The target is a RelE/ParE family toxin from a type II toxin-antitoxin system of Enterobacterales.

Its sequence is: MVKVVWSKAATKQLVRIDTRYQKAIKNKVGLLTGFPLVDLDIKKLTGTETQYRLRVGDYRILFELSGKEPKILEVQEVKRRQTKTY

The binder is a nanobody that starts as: QVQLVESGGGLVQPGGSLRLSCVASGFTFSDFTRVLIGWFRQAPGKEREGLSLIDVTRDGGTSYSDSVKGRFTISRDNAKNTVYLQMNSLKPEDTAVYYCVAIMTNDLGVYEYWGQGTQVTVSS

Computed backbone of the complex, before any changes:
């Protein structure tokens, strides 16, 4: 399994979110310990070798894989998806 | 306490087949939002390698590593709380200790459980 870690930036972004959504995000991110074998809404970002996006509701979670056993999965950003407003 | 007990390992010739079983116990499904169960292996001197996971709490979504795709099949029997790994077309490089693994989530956190492992040996 991979070791899931949170960057300082992602931690700051997470704590500003409503507590209910924080729990949902933490739980889905915790499942990433089984990456890539988890059936989550994950996409590899175009133009990178190591970066991915997980979707949880209205939120997008950017993470990066690095290292060798244990591989490190670092959560880099937690952002709400852009709303299309006029 | 959550327990995962593997069985079905052994010695097999190249090209042969084995079916591993993992019986999961010591938890209540309603205590968790998600329960994923599956298989990892570790050959001597190598890193642990994830093989397959199945979501036993939802639609039964499955995932496979490229190294076993097409040869190994994961399945579940919910009535027996058992997850299986059918291993076909076995090769000497499949020789390893095979571990049942569970990832469970709820409002309190994410929990990782490992079985003690079962040896699979593929030799001519």
């Amino acid at each position: 399994m991979v070791k899931v870690v949170w960057s300082k930036a992602a931690t700051k972004q997470l704590v500003r979110i409503d507590t209910r959504y924080q729990k949902a995000i933490k739980n889905k991110v915790g499942l990433l310990t089984g990456f890539p074998l988890v059936d989550l809404d994950i996409k590899k970002l175009t133009g990178t070798e190591t970066q991915y996006r997980l979707r949880v509701g209205d939120y997008r979670i950017l993470f990066e894989l690095s290292g060798k056993e244990p591989k490190i999965l670092e959560v880099q950003e937690v952002k709400r998806r852009q709303t299309k407003t006029y | 306490q959550v327990q995962l007990v593997e069985s079905g390992g052994g010695l097999v010739q190249p090209g042969g087949s084995l079916r591993l079983s993992c019986v999961a116990s010591g938890f209540t499904f309603s205590d968790f939002t998600r329960v994923l169960i599956g298989w990892f292996r570790q050959a001597p001197g190598k890193e642990r390698e994830g093989l397959s996971l199945i979501d036993v709490t939802r639609d039964g979504g499955t995932s496979y590593s490229d190294s076993v795709k097409g040869r190994f099949t994961i399945s579940r029997d919910n009535a027996k709380n058992t997850v299986y790994l059918q291993m076909n077309s076995l090769k000497p490089e499949d020789t390893a200790v095979y571990y049942c693994v569970a990832i469970m989530t709820n409002d309190l956190g994410v929990y990782e459980y490992w079985g003690q492992g079962t040896q699979v040996t593929v030799s001519s």

The site takes in the toxin's N-terminal Met1, a helical stretch around Asn27, Lys28 and Leu31, and loop residues including Leu37 and Asp39. Numbering runs sequentially along each chain, not by an antibody scheme. All structures are models, and each change's effect on binding is computed rather than measured. Every mutant is made from the template, meaning the best nanobody so far.

What does E112Y do in CDR3? The mutant is predicted to bind more weakly. Glu112 lies against the toxin's Met1, and with tyrosine there the nanobody cannot be placed reliably. The ring may be too bulky, though no dependable contacts show this.

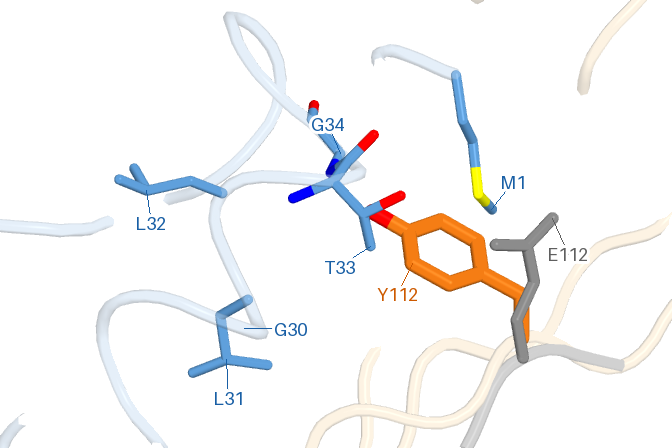
E112Y is overlaid on the template's pose near toxin Met1 and Gly30 to Gly34, with the old side chain gray, the new one orange and toxin residues blue. Dashes in these pictures mark polar contacts in a single prediction; a bond that most other predictions lack is treated as absent in the text.

How does I103T, also in CDR3, fare? Weaker binding is predicted. Ile103 touches the toxin's Met1 and Thr33, whereas the mutant has no well-defined binding position. Threonine is smaller and more polar, so it probably covers this patch less well.

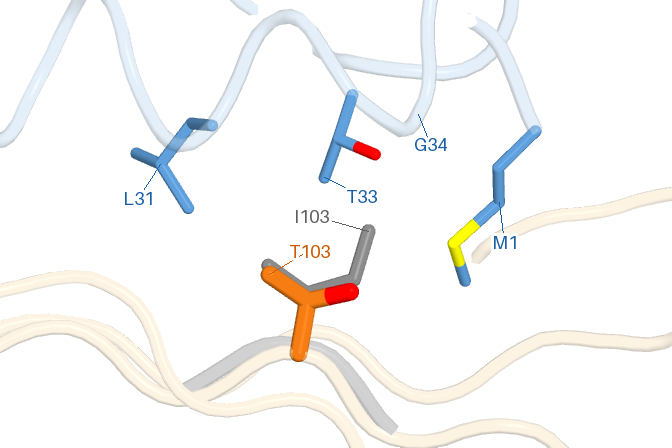
I103T is overlaid on the template's pose beside toxin Met1, Leu31, Thr33 and Gly34.

What follows from R34H in CDR1? This mutant is predicted to bind much more tightly, and it becomes the template. Arg34 rests on the toxin's Leu31 but holds its positive charge near that of toxin Lys28. Histidine, which is mostly neutral, keeps the Leu31 contact and likely relieves the repulsion. The nanobody's Thr33 and Thr105 also gain hydrogen bonds to toxin Asn27, and its Leu53 reaches toxin Gly34, although its Ser63 loses a hydrogen bond to the backbone of toxin Leu37.

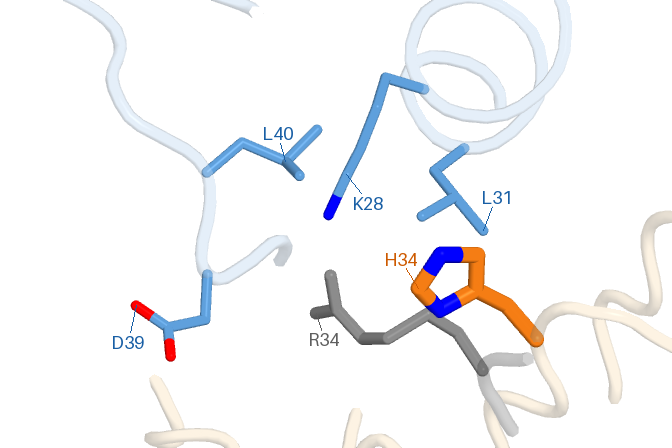
R34H is shown with toxin Lys28, Leu31, Asp39 and Leu40.

What if L36I in CDR1 is paired with L53K in CDR2? The pair is predicted to bind far more weakly. Leu36 meets the toxin's Leu31, and Leu53 meets its Gly34 and Leu37, but the mutant gives no trustworthy complex. A charge against this nonpolar surface is a plausible cause, though the two mutations' effects cannot be separated.

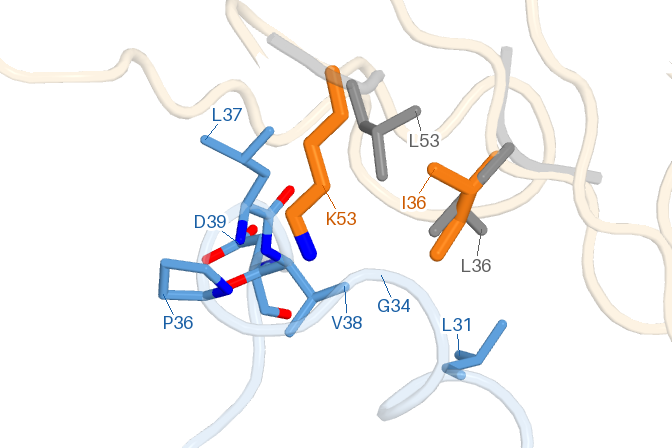
L36I and L53K are overlaid on the template's pose near toxin Leu31, Gly34 and Pro36 to Asp39.

What is the effect of D107T in CDR3? Binding is predicted to be much weaker. Asp107 lies against the toxin's Lys23 and forms a salt bridge with it, while threonine makes no lasting contact with the toxin. Losing the pairing of opposite charges is the likely cost.

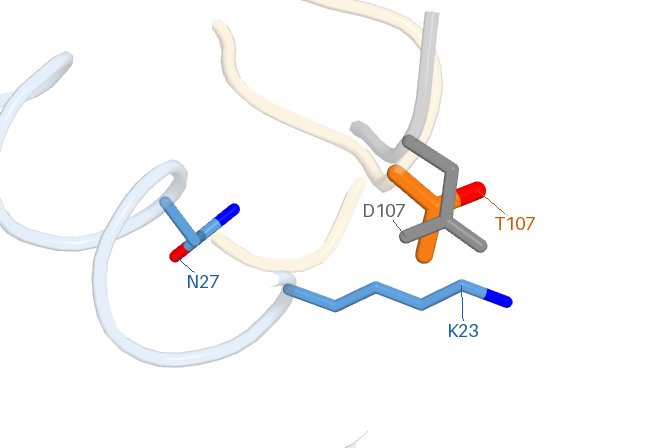
D107T is shown with toxin Lys23 and Asn27.

How does CDR3 respond to V101Y? The mutant is predicted to bind far more weakly. Val101 is one of several side chains gathered around the toxin's Met1, and with tyrosine the nanobody's placement becomes uncertain. There may be too little room for a ring.

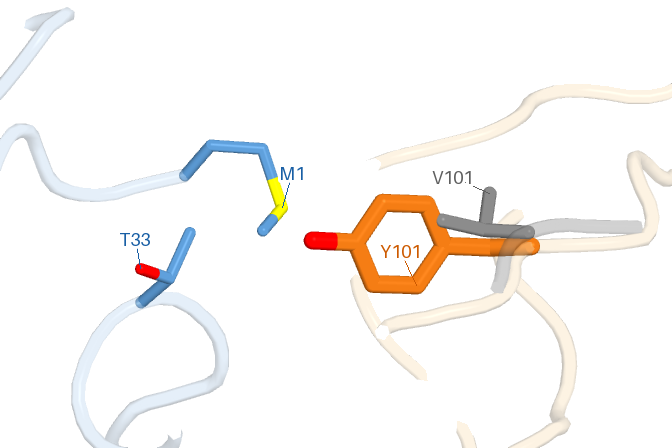
V101Y appears beside toxin Met1 and Thr33.

What happens with I103K? Much weaker binding is predicted. Ile103's contacts with toxin Met1 and Thr33 give way to a complex too uncertain to interpret. Together with the threonine mutant, this suggests that the position needs a hydrophobic side chain.

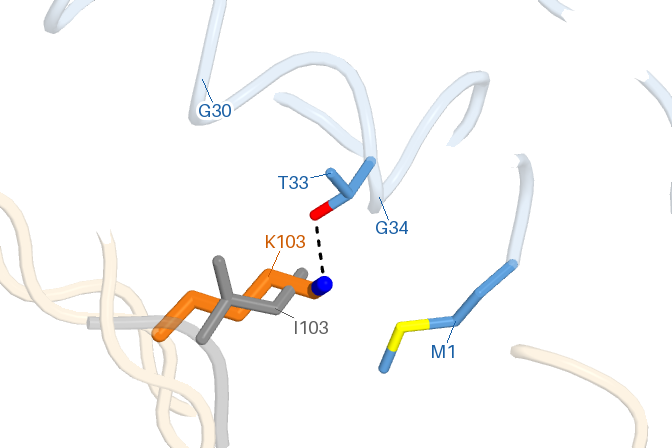
I103K is shown with toxin Met1, Gly30, Thr33 and Gly34.

What does G60Y do in CDR2? Predicted binding is about the same, so the template keeps glycine. Both residues only graze the toxin's Asp39, so the ring seems to add no useful surface. The hydrogen bond from nanobody Thr33 to toxin Asn27 disappears without evident cost.

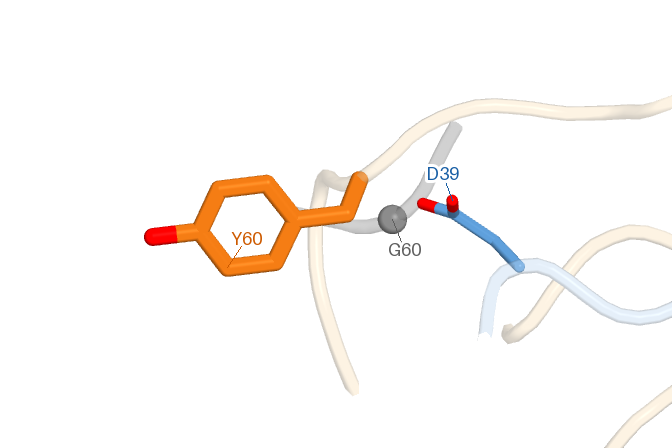
G60Y appears beside toxin Asp39.

How do V35I in CDR1 and V110T in CDR3 fare together? The mutant is predicted to bind more tightly, and both mutations enter the template. Neither valine nor isoleucine at 35 makes steady contact with the toxin, and Thr110 sits on toxin Gly30 as Val110 does, so the contacts do not explain the gain. Threonine offers a hydroxyl in a valine-like shape, but this mutant alone cannot show which mutation matters.

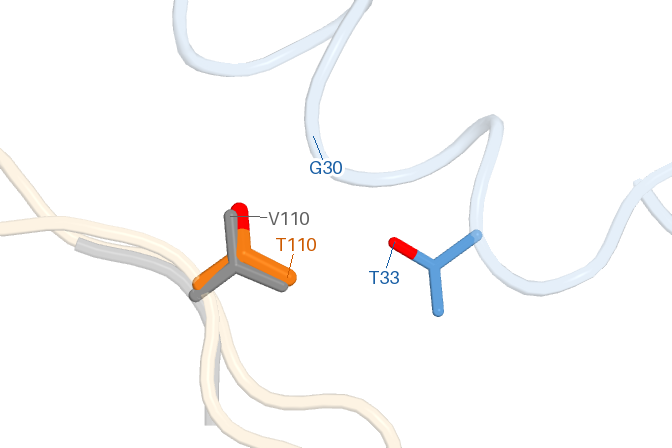
V110T is shown with toxin Gly30 and Thr33.

What comes of L53I in CDR2? It is predicted to bind much more weakly. Leu53 touches the toxin's Gly34 and Leu37, while isoleucine keeps only Leu37, and nanobody Thr105 loses its hydrogen bond to toxin Asn27. The two isomers are similarly hydrophobic, so the difference probably lies in shape, with isoleucine branching closer to the backbone.

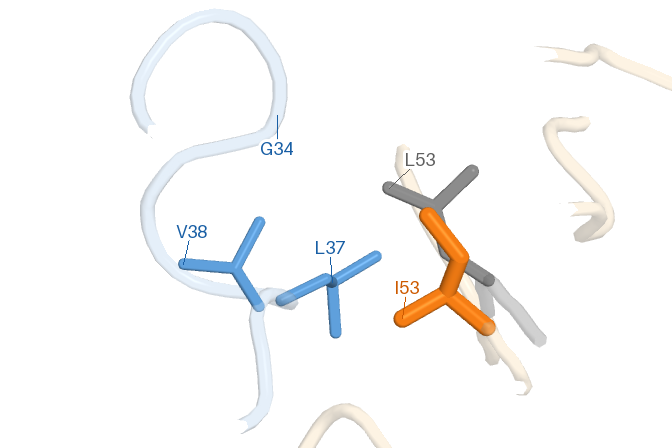
L53I is shown with toxin Gly34, Leu37 and Val38.

What about T33A in the nanobody's CDR1? Predicted binding is essentially unchanged, and the template keeps threonine. Alanine still touches the toxin's Asn27 but lacks the hydroxyl that hydrogen-bonds to it. The backbone of nanobody Asn106 gains a hydrogen bond to that same residue, which may compensate.

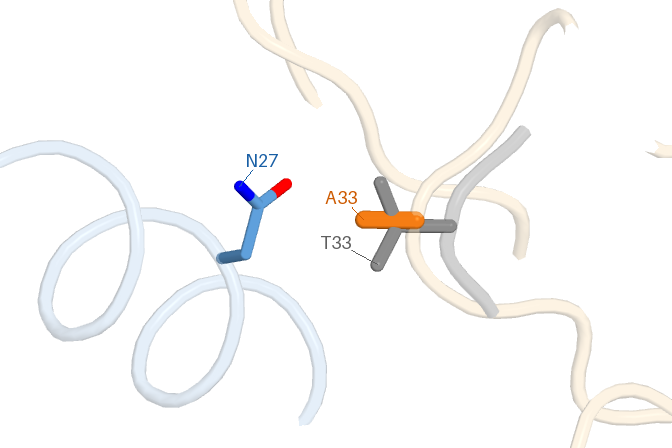
The nanobody's T33A appears beside toxin Asn27.

How does G61D in CDR2 affect binding? The mutant is predicted to bind far more weakly. Gly61 just brushes the toxin's Asp39, and with aspartate no reliable arrangement emerges. Repulsion between the two carboxylates is a reasonable guess, as is the loss of glycine's backbone freedom.

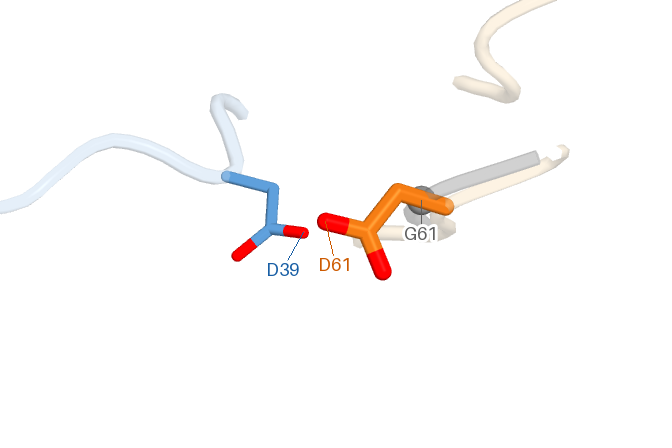
G61D is overlaid on the template's pose near toxin Asp39.

What does V101Y do now that the template carries Ile35 and Thr110? Again, much weaker binding is predicted. Where valine sits against the toxin's Met1, tyrosine only skims its Met1 and Thr33. Nanobody Ile103 and Glu112 both lose Met1, with Glu112 touching toxin Thr33 instead, and nanobody Thr105 loses toxin Gly30. The ring appears to disturb the surrounding cluster.

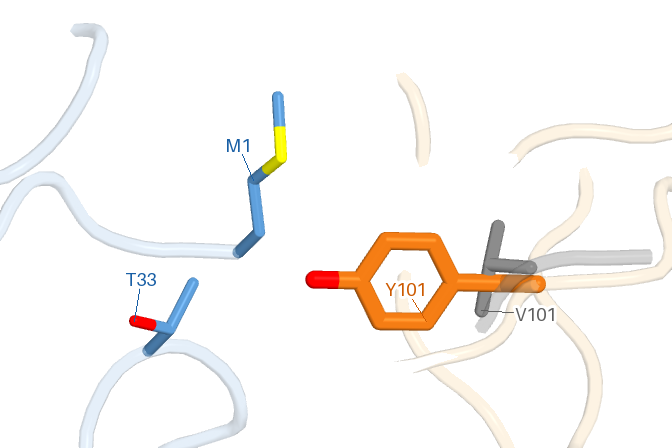
V101Y is shown with toxin Met1 and Thr33.

What is the result of H34Y in CDR1? The mutant is predicted to bind more tightly and becomes the template. His34 touches only the toxin's Leu31, while tyrosine extends across its Asn27, Lys28 and Leu31. The larger neutral ring probably covers more of the helix without bringing back arginine's repulsion.

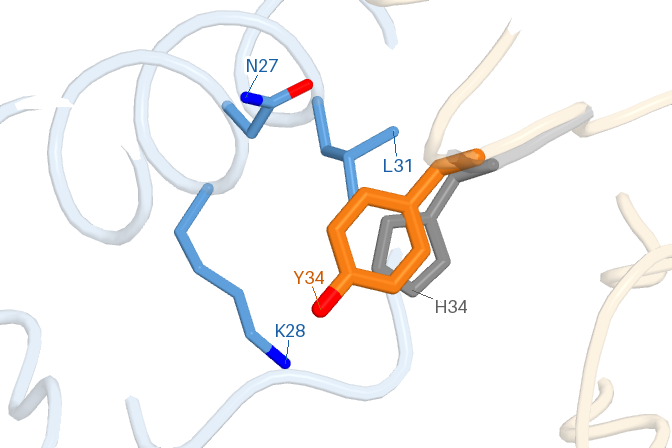
H34Y is shown with toxin Asn27, Lys28 and Leu31.

What happens when T110V restores the original CDR3 residue? The mutant is predicted to bind more weakly, so Thr110 stays. Either side chain rests on toxin Gly30. With valine, nanobody Tyr34 gains a hydrogen bond to toxin Lys28, the Gly61 backbone gains one to toxin Asp39, and Leu53 touches toxin Gly34, so the contacts do not account for the loss. Still, the reversal isolates position 110 and suggests that threonine contributes to the earlier paired gain.

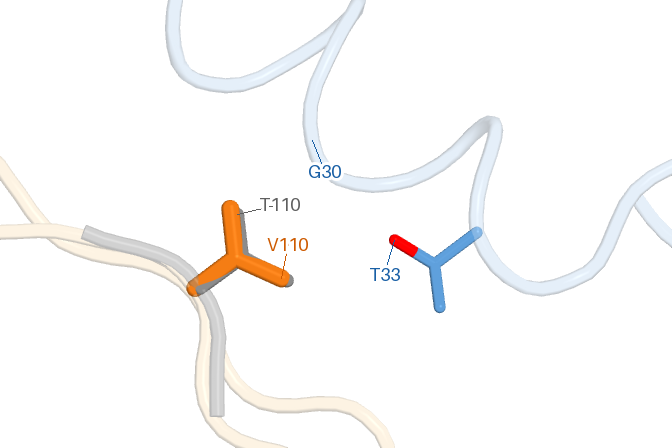
T110V appears beside toxin Gly30 and Thr33.

How do I103N and T105H behave together in CDR3? Far weaker binding is predicted. Ile103 covers toxin Met1 and Thr33, while Thr105 hydrogen-bonds to toxin Asn27 and nestles against it, Gly30 and Leu31. The mutant cannot be positioned with confidence. A polar residue at 103 fits the earlier losses there, but histidine's bulk could also contribute.

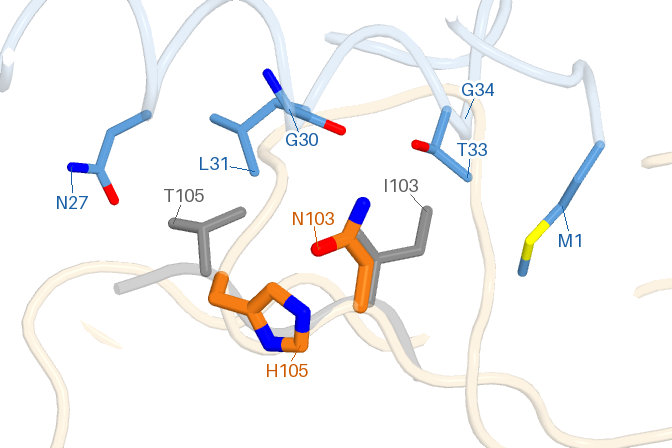
I103N and T105H are overlaid on the template's pose near toxin Met1, Asn27, Gly30, Leu31 and Thr33.

What does V101L do? This mutant is predicted to bind much more weakly. Leucine touches the toxin's Met1 just as valine does, so the contacts offer no explanation. Since tyrosine also fares poorly here, the position may need valine's compact shape.

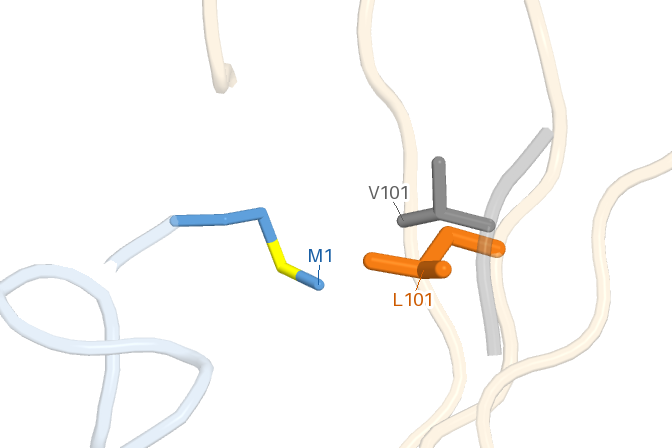
V101L appears beside toxin Met1.

How does the nanobody's T33A fare with Tyr34 next to it? This time it is predicted to bind more weakly. Alanine again touches toxin Asn27 without the hydrogen bond, but now no replacement bond forms from nanobody Asn106. That may be why the same mutation is neutral in one template and costly in another.

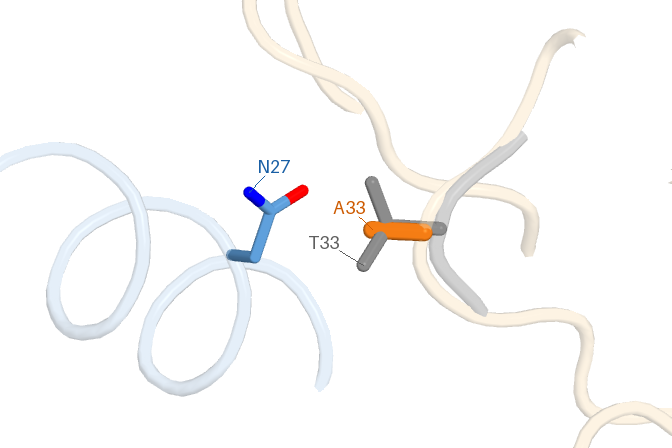
The nanobody's T33A is shown with toxin Asn27.

What follows from G61S in CDR2 combined with N106D in CDR3? Weaker binding is predicted. Ser61 makes fuller contact with toxin Asp39 than glycine does, Asp106 only grazes toxin Asn27 as asparagine does, and nanobody Tyr34 gains a hydrogen bond to toxin Lys28. These contacts leave the loss unexplained, and neither mutation can be singled out.

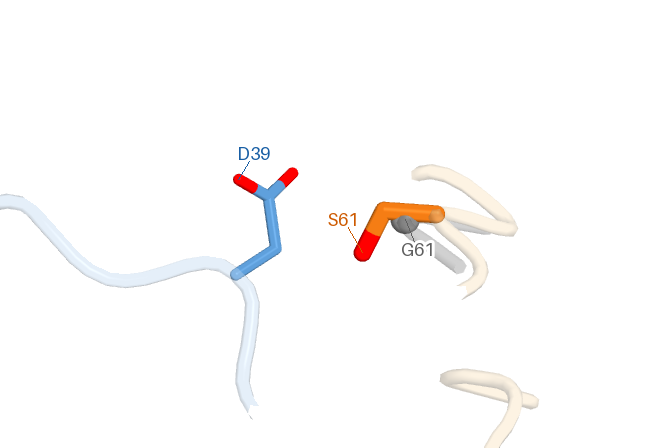
G61S appears beside toxin Asp39.

The best design overall is the template that emerges from H34Y. It differs from the start by R34Y, V35I and V110T and is predicted to bind much more tightly, with a confidently modelled interface.

Its sequence is: QVQLVESGGGLVQPGGSLRLSCVASGFTFSDFTYILIGWFRQAPGKEREGLSLIDVTRDGGTSYSDSVKGRFTISRDNAKNTVYLQMNSLKPEDTAVYYCVAIMTNDLGTYEYWGQGTQVTVSS

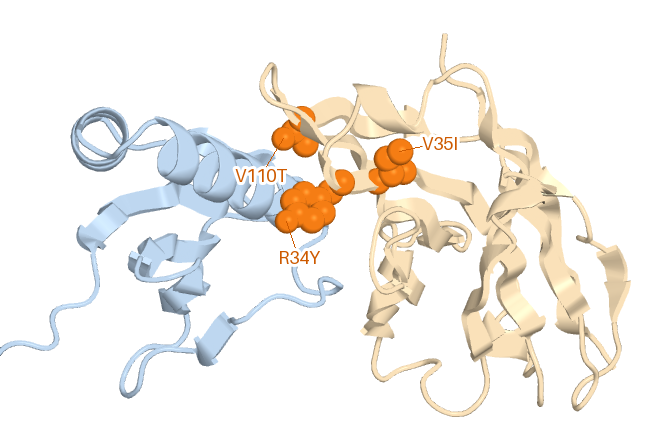
The final complex shows the toxin in pale blue and the nanobody in pale orange, with side chains that differ from the start as orange spheres.

Along the toxin's helix, the predictions favor a neutral ring at nanobody position 34, with tyrosine the best of those tried, and Leu36 joins it on toxin Leu31. They also favor threonines at nanobody positions 33 and 105 hydrogen-bonded to toxin Asn27, a threonine at 110 over toxin Gly30, and an aspartate at 107 paired with toxin Lys23. Around toxin Met1 they favor the hydrophobic Val101 and Ile103, flanked by the nanobody's Phe40, Glu112 and Trp114, and against toxin Leu37 they favor leucine at 53.

In the nanobody, the predictions argue against a positive charge near toxin Lys28, aspartate at 61 near toxin Asp39, polar or charged residues at 103, and larger side chains at 101 or 112. Even a swap between hydrophobic residues at 53 or 101 can sharply weaken predicted binding, so shape appears to matter there as well as chemistry.